The RNA-binding protein KhpA, from Bacillota, posed a problem of mixed chemistry: its helices, strands and loops placed acidic, basic and nonpolar groups close together. An antibody Fv had to complement them all while paying for the water it displaced. Every structure and outcome below was computed, and none came from an experiment.

Target sequence: MLELIKFVVGTFADDPDAAEYEVTENGNAVTVKITLPESDMGKVIGRQGKIAKALRTIVRAGGLKENKKYNIEIAERGEKV

Starting Fv: VH: QVQLKESGPDLVQPSQTLSLTCTVSGFSMTYVSFHWVRQPPGKGLEWVGTLQFEGDTYYNSALKSRLSISRDTSKNQVFLKLSSLETEDTAMYYCTRALSYGDPSSPMGYWGQGTSVTVSS VL: DIQMTQTTSSLSASLGDRVTFSCRASQDIDDELNWYQQKPDGTVKLLIFYAHSLASGVPSRFSGSGSGTDYSLTIANLEQEDFATYFCQQSYSDVWTFGSGTKLEIK

The two are predicted to dock like this:
Amino acid sequence: MLELIKFVVGTFADDPDAAEYEVTENGNAVTVKITLPESDMGKVIGRQGKIAKALRTIVRAGGLKENKKYNIEIAERGEKV
Amino acid sequence: QVQLKESGPDLVQPSQTLSLTCTVSGFSMTYVSFHWVRQPPGKGLEWVGTLQFEGDTYYNSALKSRLSISRDTSKNQVFLKLSSLETEDTAMYYCTRALSYGDPSSPMGYWGQGTSVTVSS
Amino acid sequence: DIQMTQTTSSLSASLGDRVTFSCRASQDIDDELNWYQQKPDGTVKLLIFYAHSLASGVPSRFSGSGSGTDYSLTIANLEQEDFATYFCQQSYSDVWTFGSGTKLEIK
Repeated sequence: MLELIKFVVGTFADDPDAAEYEVTENGNAVTVKITLPESDMGKVIGRQGKIAKALRTIVRAGGLKENKKYNIEIAERGEKV
Repeated sequence: QVQLKESGPDLVQPSQTLSLTCTVSGFSMTYVSFHWVRQPPGKGLEWVGTLQFEGDTYYNSALKSRLSISRDTSKNQVFLKLSSLETEDTAMYYCTRALSYGDPSSPMGYWGQGTSVTVSS
Repeated sequence: DIQMTQTTSSLSASLGDRVTFSCRASQDIDDELNWYQQKPDGTVKLLIFYAHSLASGVPSRFSGSGSGTDYSLTIANLEQEDFATYFCQQSYSDVWTFGSGTKLEIK
């Protein structure tokens, strides 16, 4: 699933090499955190969130075939918790 | 650094309108949803409502007729207005932000410290 | 509205114990179930989202399980900072609801 996620994000981002990916697994739960520069946020999320929603839907469906529950988190570069 | 800080009056009277402001910093407001959550003294958390990043609002069914949530992106502010106050509206009020950008169902990943509101004659 | 039920209002446990918190939804919520921790000073943080995923910075001794209507939060090897109140919350519908919370107290 990570390669599919990278492919989709890289297709829409102006700077695909700036995208950072962090994978966290806990049992069957897999979170992929995508950190983007501000300039690519709108391109990857899409108008009214349509691109991000489509990506989440595909990844969740594909993950079930692996017995995995995939979640996608999108964050902005420079954002601190 | 992501920060959310609630502000507003700490004492209001029944039948008045509560106006709370959440001032945010450290992130762009454009693609994230915001929520208000309250907690009456000695009780659990109660979701008040959501302002989704697309602009849609959703409200607690019991509060819907009295409630308005809005934002001003140029001021980095989110607002809560609750009209026709009752003593049962006494609570700690929290402002929250979605964990993820671009997800209207994202959980509440960031919380303010809350502001205490007492509704009393 | 979807009711979220946490039937246990408080639990007592000792350091090093393993505890499990239960949460039941009035309908299938398709894993759209989140867990929050509230410290005694009132600060709240997200622990688990989408039923099973750990939030950033949450220790691996926390885990989420369940599906459909029945969900659980487990804390292995309790530490002092874990004595707090734990709330479940569903994000499945447009109207969000919390469970009533379970307070974890030191024995």

Numbering runs sequentially along each chain, not by an antibody convention. Binder residues and mutations are labelled VH or VL, and unlabelled residues belong to KhpA. Each mutant was made from, and compared with, the baseline, the best design up to that point.

## Mutant 1

VH F53S, in CDR-H2, ranked worse. The phenylalanine had rested against the loop residues Q48 and G49, whereas serine made no lasting contact. Glycine leaves its backbone exposed, which probably suited a broad, flat ring.

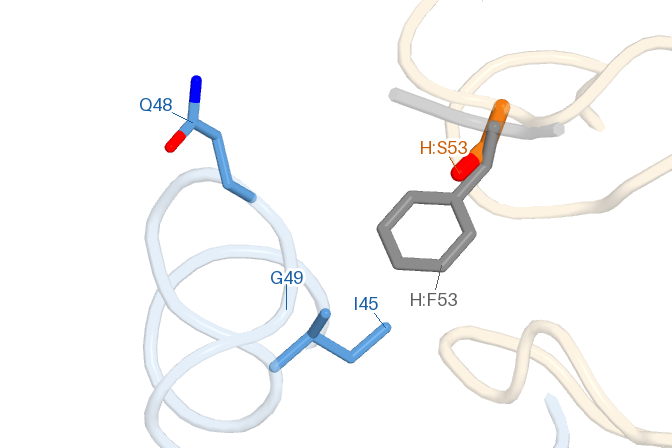
VH F53S beside I45, Q48 and G49, with the old side chain gray, the new one orange and target residues blue. In every panel, a dashed line is a polar contact in that particular model; some don't hold up in repeat predictions, and the text doesn't count them.

## Mutant 2

Combining VH Y31L, VH Y101I and VL D31V gave a far worse ranking. VH Y31 had covered M41, G42 and I45, VH Y101 had lain against M41 and I74 through E76, and VL D31 had paired with K69. No reliable binding mode was predicted, so the damage could not be apportioned.

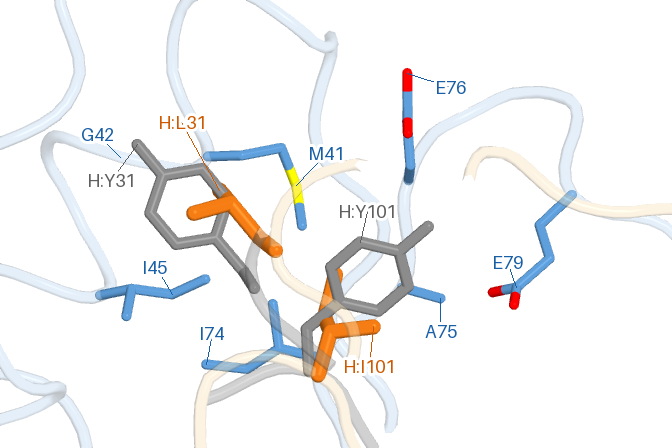
VH Y101I and VH Y31L near M41, I45, I74 and E76.

## Mutant 3

VH S100G with VH M108L, both in CDR-H3, ranked worse. The serine had hydrogen-bonded to R56 and the I74 backbone and packed against E73; glycine only grazed I74. Neither residue at VH 108 held the target, making the missing hydroxyl the likelier cause.

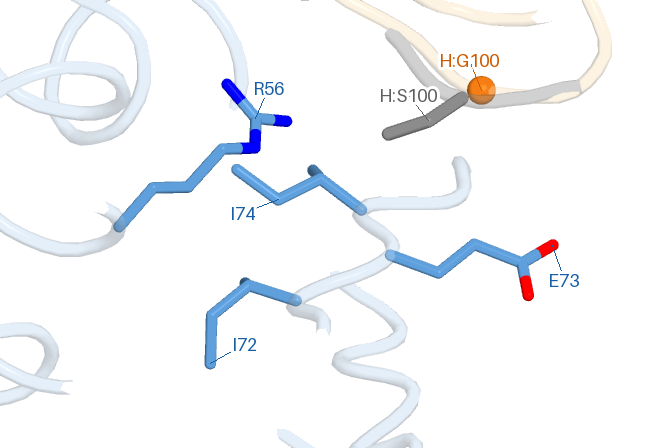
VH S100G beside R56, E73 and I74.

## Mutant 4

The pair VH F53M and VL D31S also ranked worse. Methionine scarcely reached Q48 and G49, and serine gave up the salt bridge to K69. Either loss might have accounted for the decline.

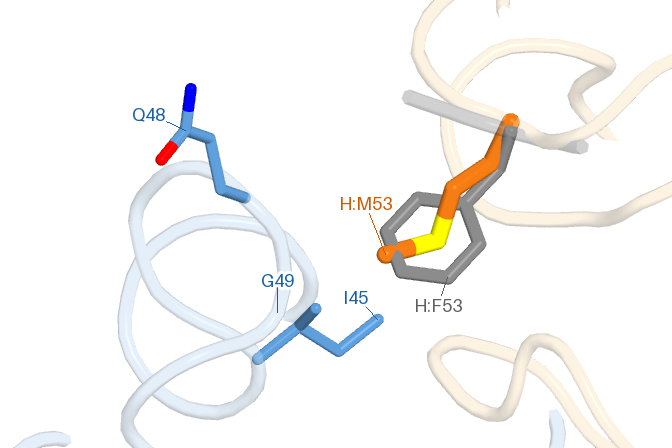
VH F53M beside I45, Q48 and G49.

## Mutant 5

VH S28G, VH Y31S and VL H52Y together ranked better and became the baseline. In CDR-L2, histidine had only brushed K69, but tyrosine packed against it and formed a hydrogen bond, as suits a lysine's hydrocarbon stem and polar tip. The CDR-H1 mutations surrendered a backbone hydrogen bond to E76 and most of the packing around M41 and I45, and CDR-H3 lost hydrogen bonds to R56. The tyrosine was the plausible source of the gain, though it was not isolated here.

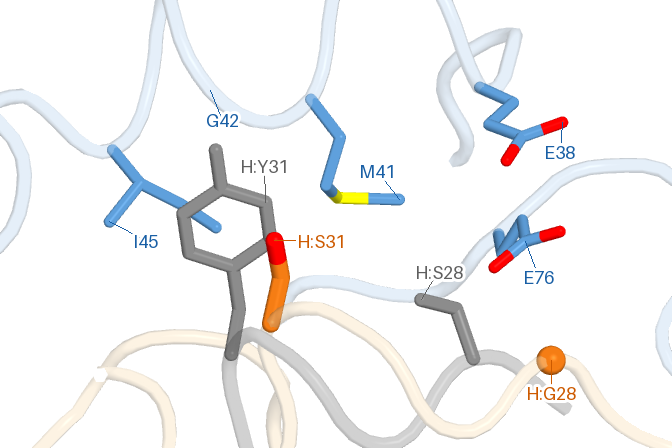
VH Y31S and VH S28G near M41, I45 and E76.

## Mutant 6

With VL Y50T, in CDR-L2, the ranking was worse. Tyrosine had spanned R56 on a helix and N71 on a strand; threonine gained a hydrogen bond to N71 but left R56. Covering the arginine was apparently worth more.

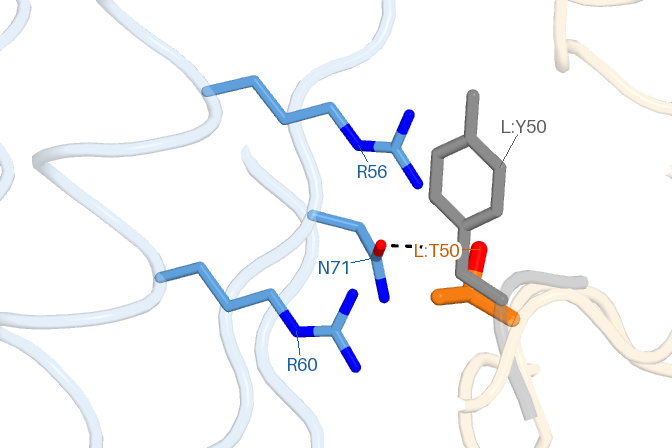
VL Y50T beside R56, R60 and N71.

## Mutant 7

VH G26D plus VH Y101E ranked far worse. The aspartate lost glycine's slight contact with E79 and K80, and VH V2 also released them. The glutamate kept the backbone hydrogen bond to I74 but packed less widely than tyrosine and brought negative charge close to E76, a likely source of repulsion.

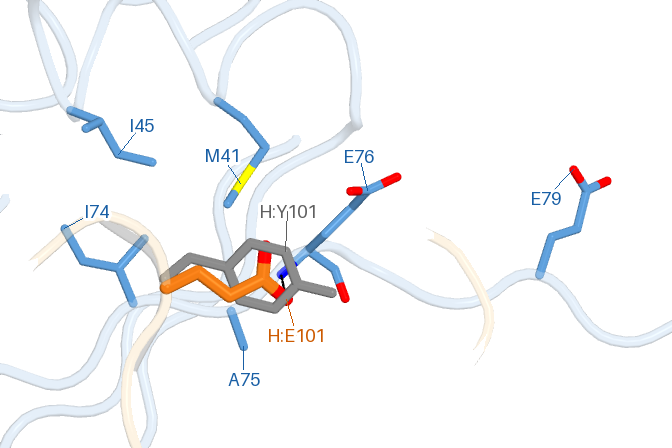
VH Y101E near M41, I74, E76 and E79.

## Mutant 8

Made alone, VL Y52S ranked worse. Serine lost both the packing and the hydrogen bond with K69, which supported a real contribution from the tyrosine introduced in mutant 5.

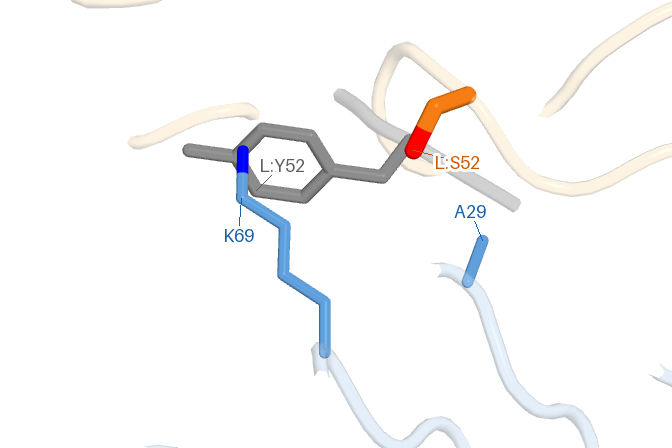
VL Y52S beside A29 and K69.

## Mutant 9

A better ranking followed VH E54D with VH L99K, and both were carried forward. Leucine had merely packed against the strand residue E73, while lysine added a salt bridge. The shorter acid at VH 54 retained Q48 packing but lost R47 and a hydrogen bond to the Q48 backbone. VH F27 also gained contact with E79, and VH F53 with I45. Charge pairing offered a reasonable, unproven explanation.

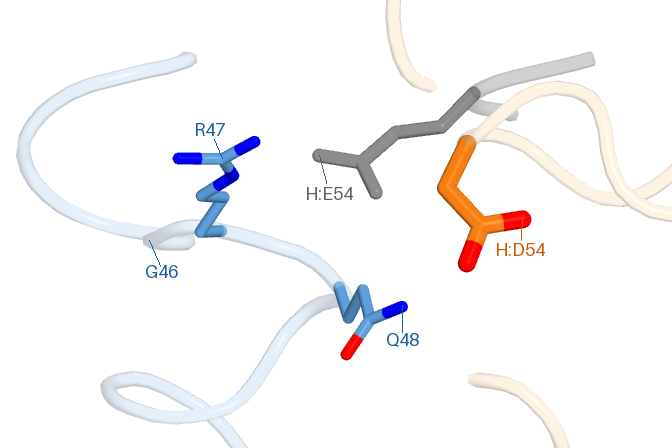
VH E54D beside G46, R47 and Q48.

## Mutant 10

VH D103L, in CDR-H3, ranked better and entered the baseline. Aspartate had formed a salt bridge with R56; leucine instead settled among A52, K53, R56 and I72, between helix and strand. Lysine and arginine have long hydrocarbon stems, so this basic-looking patch offered nonpolar surface. Burying it seemingly outweighed the ion pair.

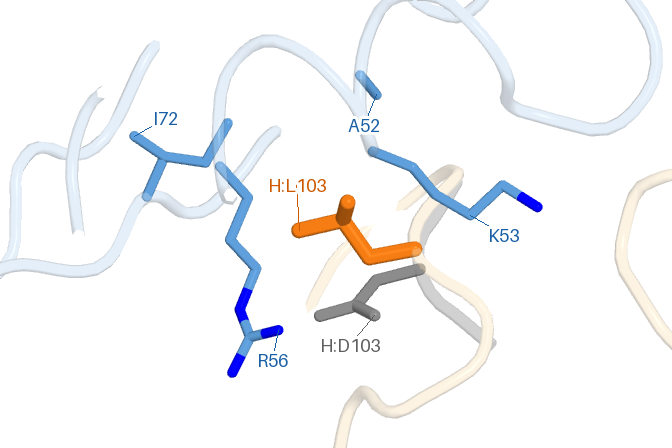
VH D103L among A52, K53, R56 and I72.

## Mutant 11

The combination of VH F27R, VH S31V and VH F53Q ranked far worse. Arginine traded packing on E79 for salt bridges with E38 and E76, valine made little contact, and glutamine largely abandoned the ring's hold on I45, Q48 and G49. The backbone bond from VH G26 to K80 also disappeared. The new ion pairs apparently could not compensate.

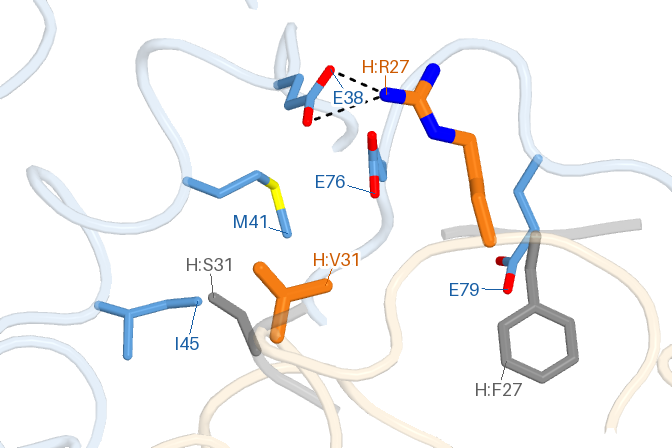
VH F27R and VH S31V near E38, M41, E76 and E79.

## Mutant 12

VH R97Y with VH S100T ranked far worse. Tyrosine lost the salt bridge to E79, and threonine lost serine's E73 packing and its hydrogen bond to the I74 backbone. The Fv shifted, gaining contacts at R47 and Q48 while loosening its grip on E79 and K80. Either mutation could have caused the move.

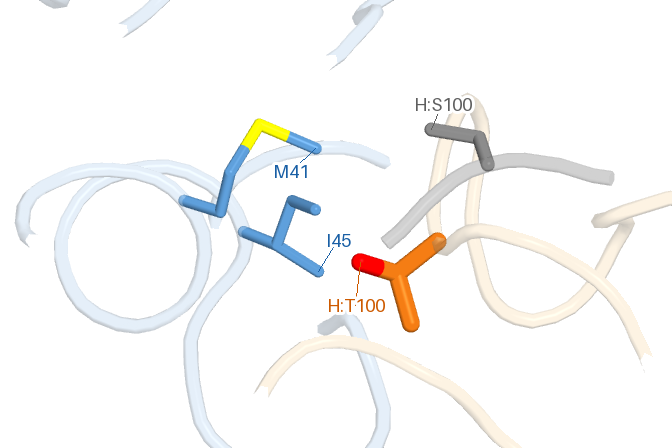
VH S100T with M41 and I45, the old binder overlaid on the new pose.

## Mutant 13

Together, VH G28S, VH D54E and VH K99Y ranked worse. The first two restored starting residues and their hydrogen bonds to E76 and Q48. Tyrosine replaced the E73 salt bridge with a hydrogen bond and packing, and VH L103 lost contact with R56. The result fitted a preference for positive charge at VH 99 without establishing it.

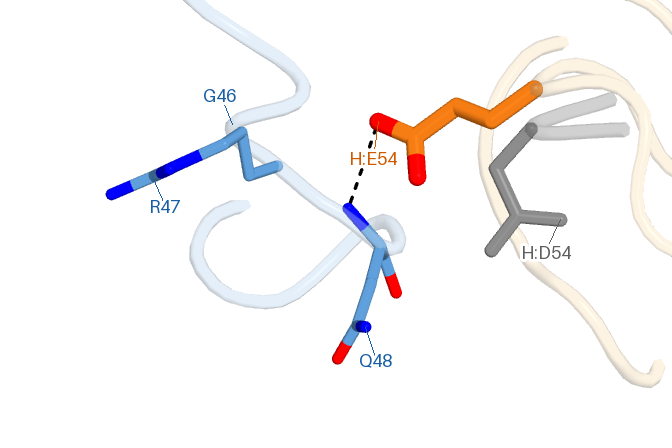
VH D54E beside G46, R47 and Q48.

## Mutant 14

VH Y101H ranked about level with the baseline and was not kept. Histidine preserved the packing on M41, I74 and A75 and the backbone bond to I74, while hydrogen-bonding to E79 instead of E76. A ring with a hydrogen-bond donor seemed sufficient here.

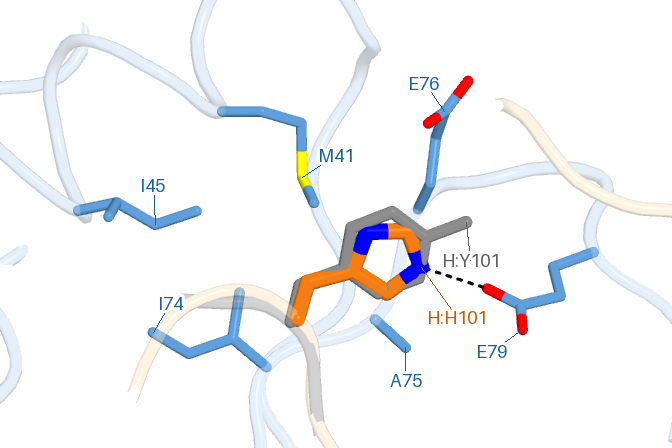
VH Y101H near M41, I74, A75, E76 and E79.

## Mutant 15

VL D30E, in CDR-L1, left the ranking essentially unchanged, and the baseline stood. Glutamate kept the backbone hydrogen bond to R60 but lost the salt bridge, which VL E32 took over. Neighbouring acids could apparently substitute for one another.

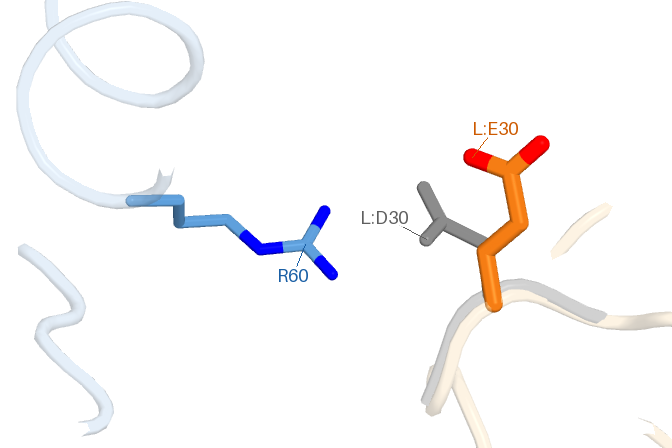
VL D30E beside R60.

## Mutant 16

The mutant carrying VH S100L, VH Y101F and VH Y110K ranked far worse. Leucine and phenylalanine retained some packing, but the hydrogen bonds to I74 and E76 vanished. Lysine lost tyrosine's bond to E79 and formed no salt bridge in return. This suggested that the strand needed polar partners, although no mutation was isolated.

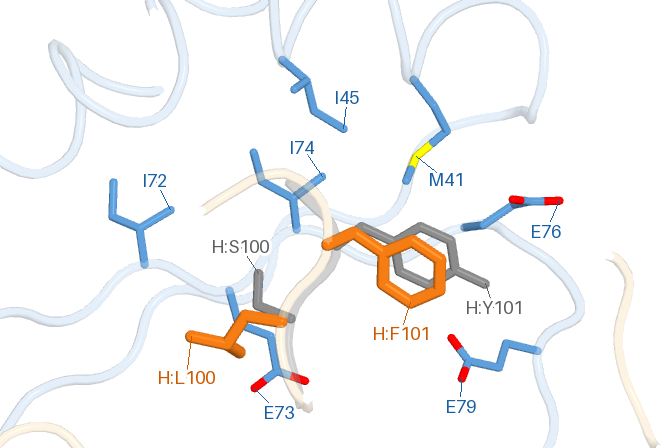
VH Y101F and VH S100L near M41, E73, I74 and E76.

## Mutant 17

VH S31Y, VH R97H and VH L103F produced a far worse ranking. Tyrosine regained M41, G42 and I45, and phenylalanine occupied much of the leucine site, exchanging K53 for I74. Histidine, shorter than arginine and mostly neutral, lost E79. That salt bridge was also missing in mutant 12, making it a leading suspect.

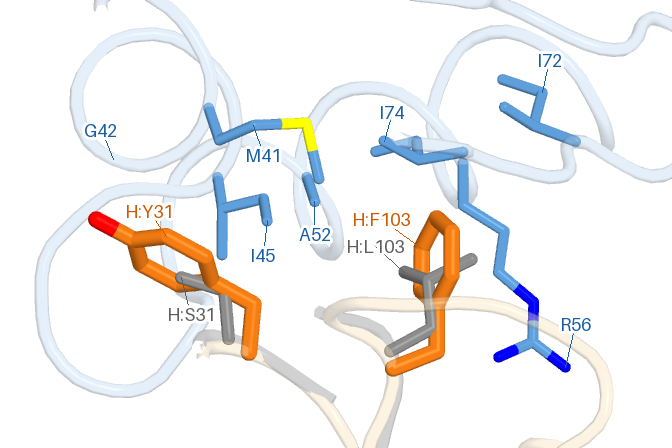
VH L103F and VH S31Y near M41, I45, A52, R56 and I72.

## Mutant 18

VH G28L with VH L103Q ranked far worse. The new leucine made a backbone hydrogen bond to E76, but glutamine touched only R56, vacating A52, K53 and I72. Contacts with I45, E79 and K80 were lost elsewhere. As with the original aspartate, a polar side chain appeared poorly matched to the patch.

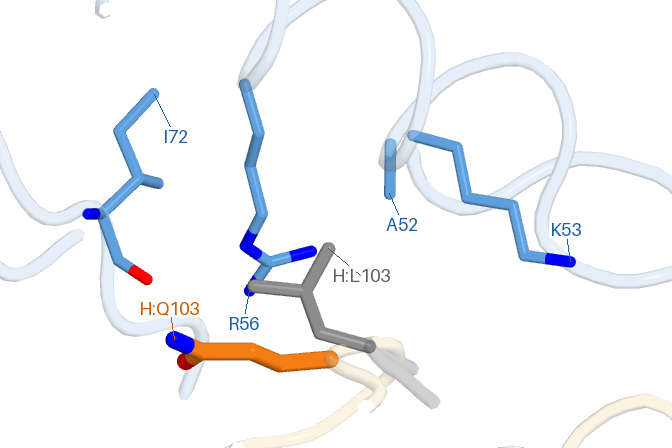
VH L103Q beside A52, K53, R56 and I72.

## What the site favored

The best design was mutant 10, which carried VH S28G, Y31S, E54D, L99K and D103L, together with VL H52Y. It ranked far better than the starting Fv, and its interface was predicted with confidence.

Final Fv: VH: QVQLKESGPDLVQPSQTLSLTCTVSGFGMTSVSFHWVRQPPGKGLEWVGTLQFDGDTYYNSALKSRLSISRDTSKNQVFLKLSSLETEDTAMYYCTRAKSYGLPSSPMGYWGQGTSVTVSS VL: DIQMTQTTSSLSASLGDRVTFSCRASQDIDDELNWYQQKPDGTVKLLIFYAYSLASGVPSRFSGSGSGTDYSLTIANLEQEDFATYFCQQSYSDVWTFGSGTKLEIK

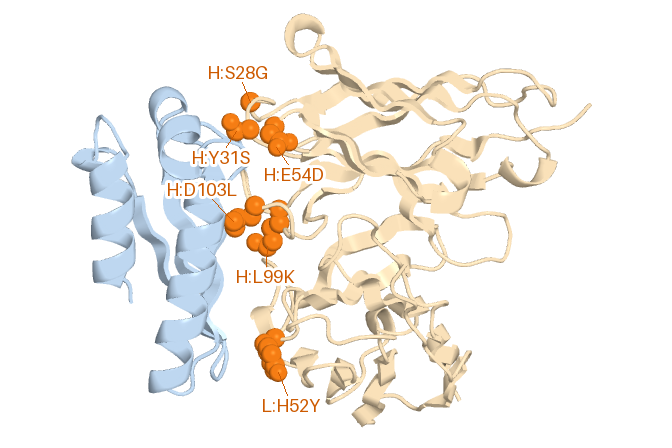
The whole final complex, with KhpA pale blue, the Fv pale orange and side chains that differ from the start as orange spheres.

The predictions favored a CDR-H3 that followed the target's strand, with serine at VH 100 bonding to the I74 backbone and tyrosine or histidine at VH 101 packing over M41, I74 and A75. Leucine suited VH 103, against A52, I72 and the stems of K53 and R56. Aromatic rings were preferred at VH 53 over Q48 and G49, VL 50 across R56 and N71, and VL 52 along K69.

Charge complementarity surrounded this packing: VH R97 met E79, VH K99 met E73, and the CDR-L1 acids met R56, R60 and K69. Support for these pairs, and for the serine, came mainly from combined mutations and was less certain.

The predictions argued against shrinking the favored rings, placing a polar residue at VH 103 or an acid at VH 101, and breaking the contacts with I74, E79 and K80. A salt bridge was not automatically the best use of a charged target residue, whose hydrocarbon stem could offer more.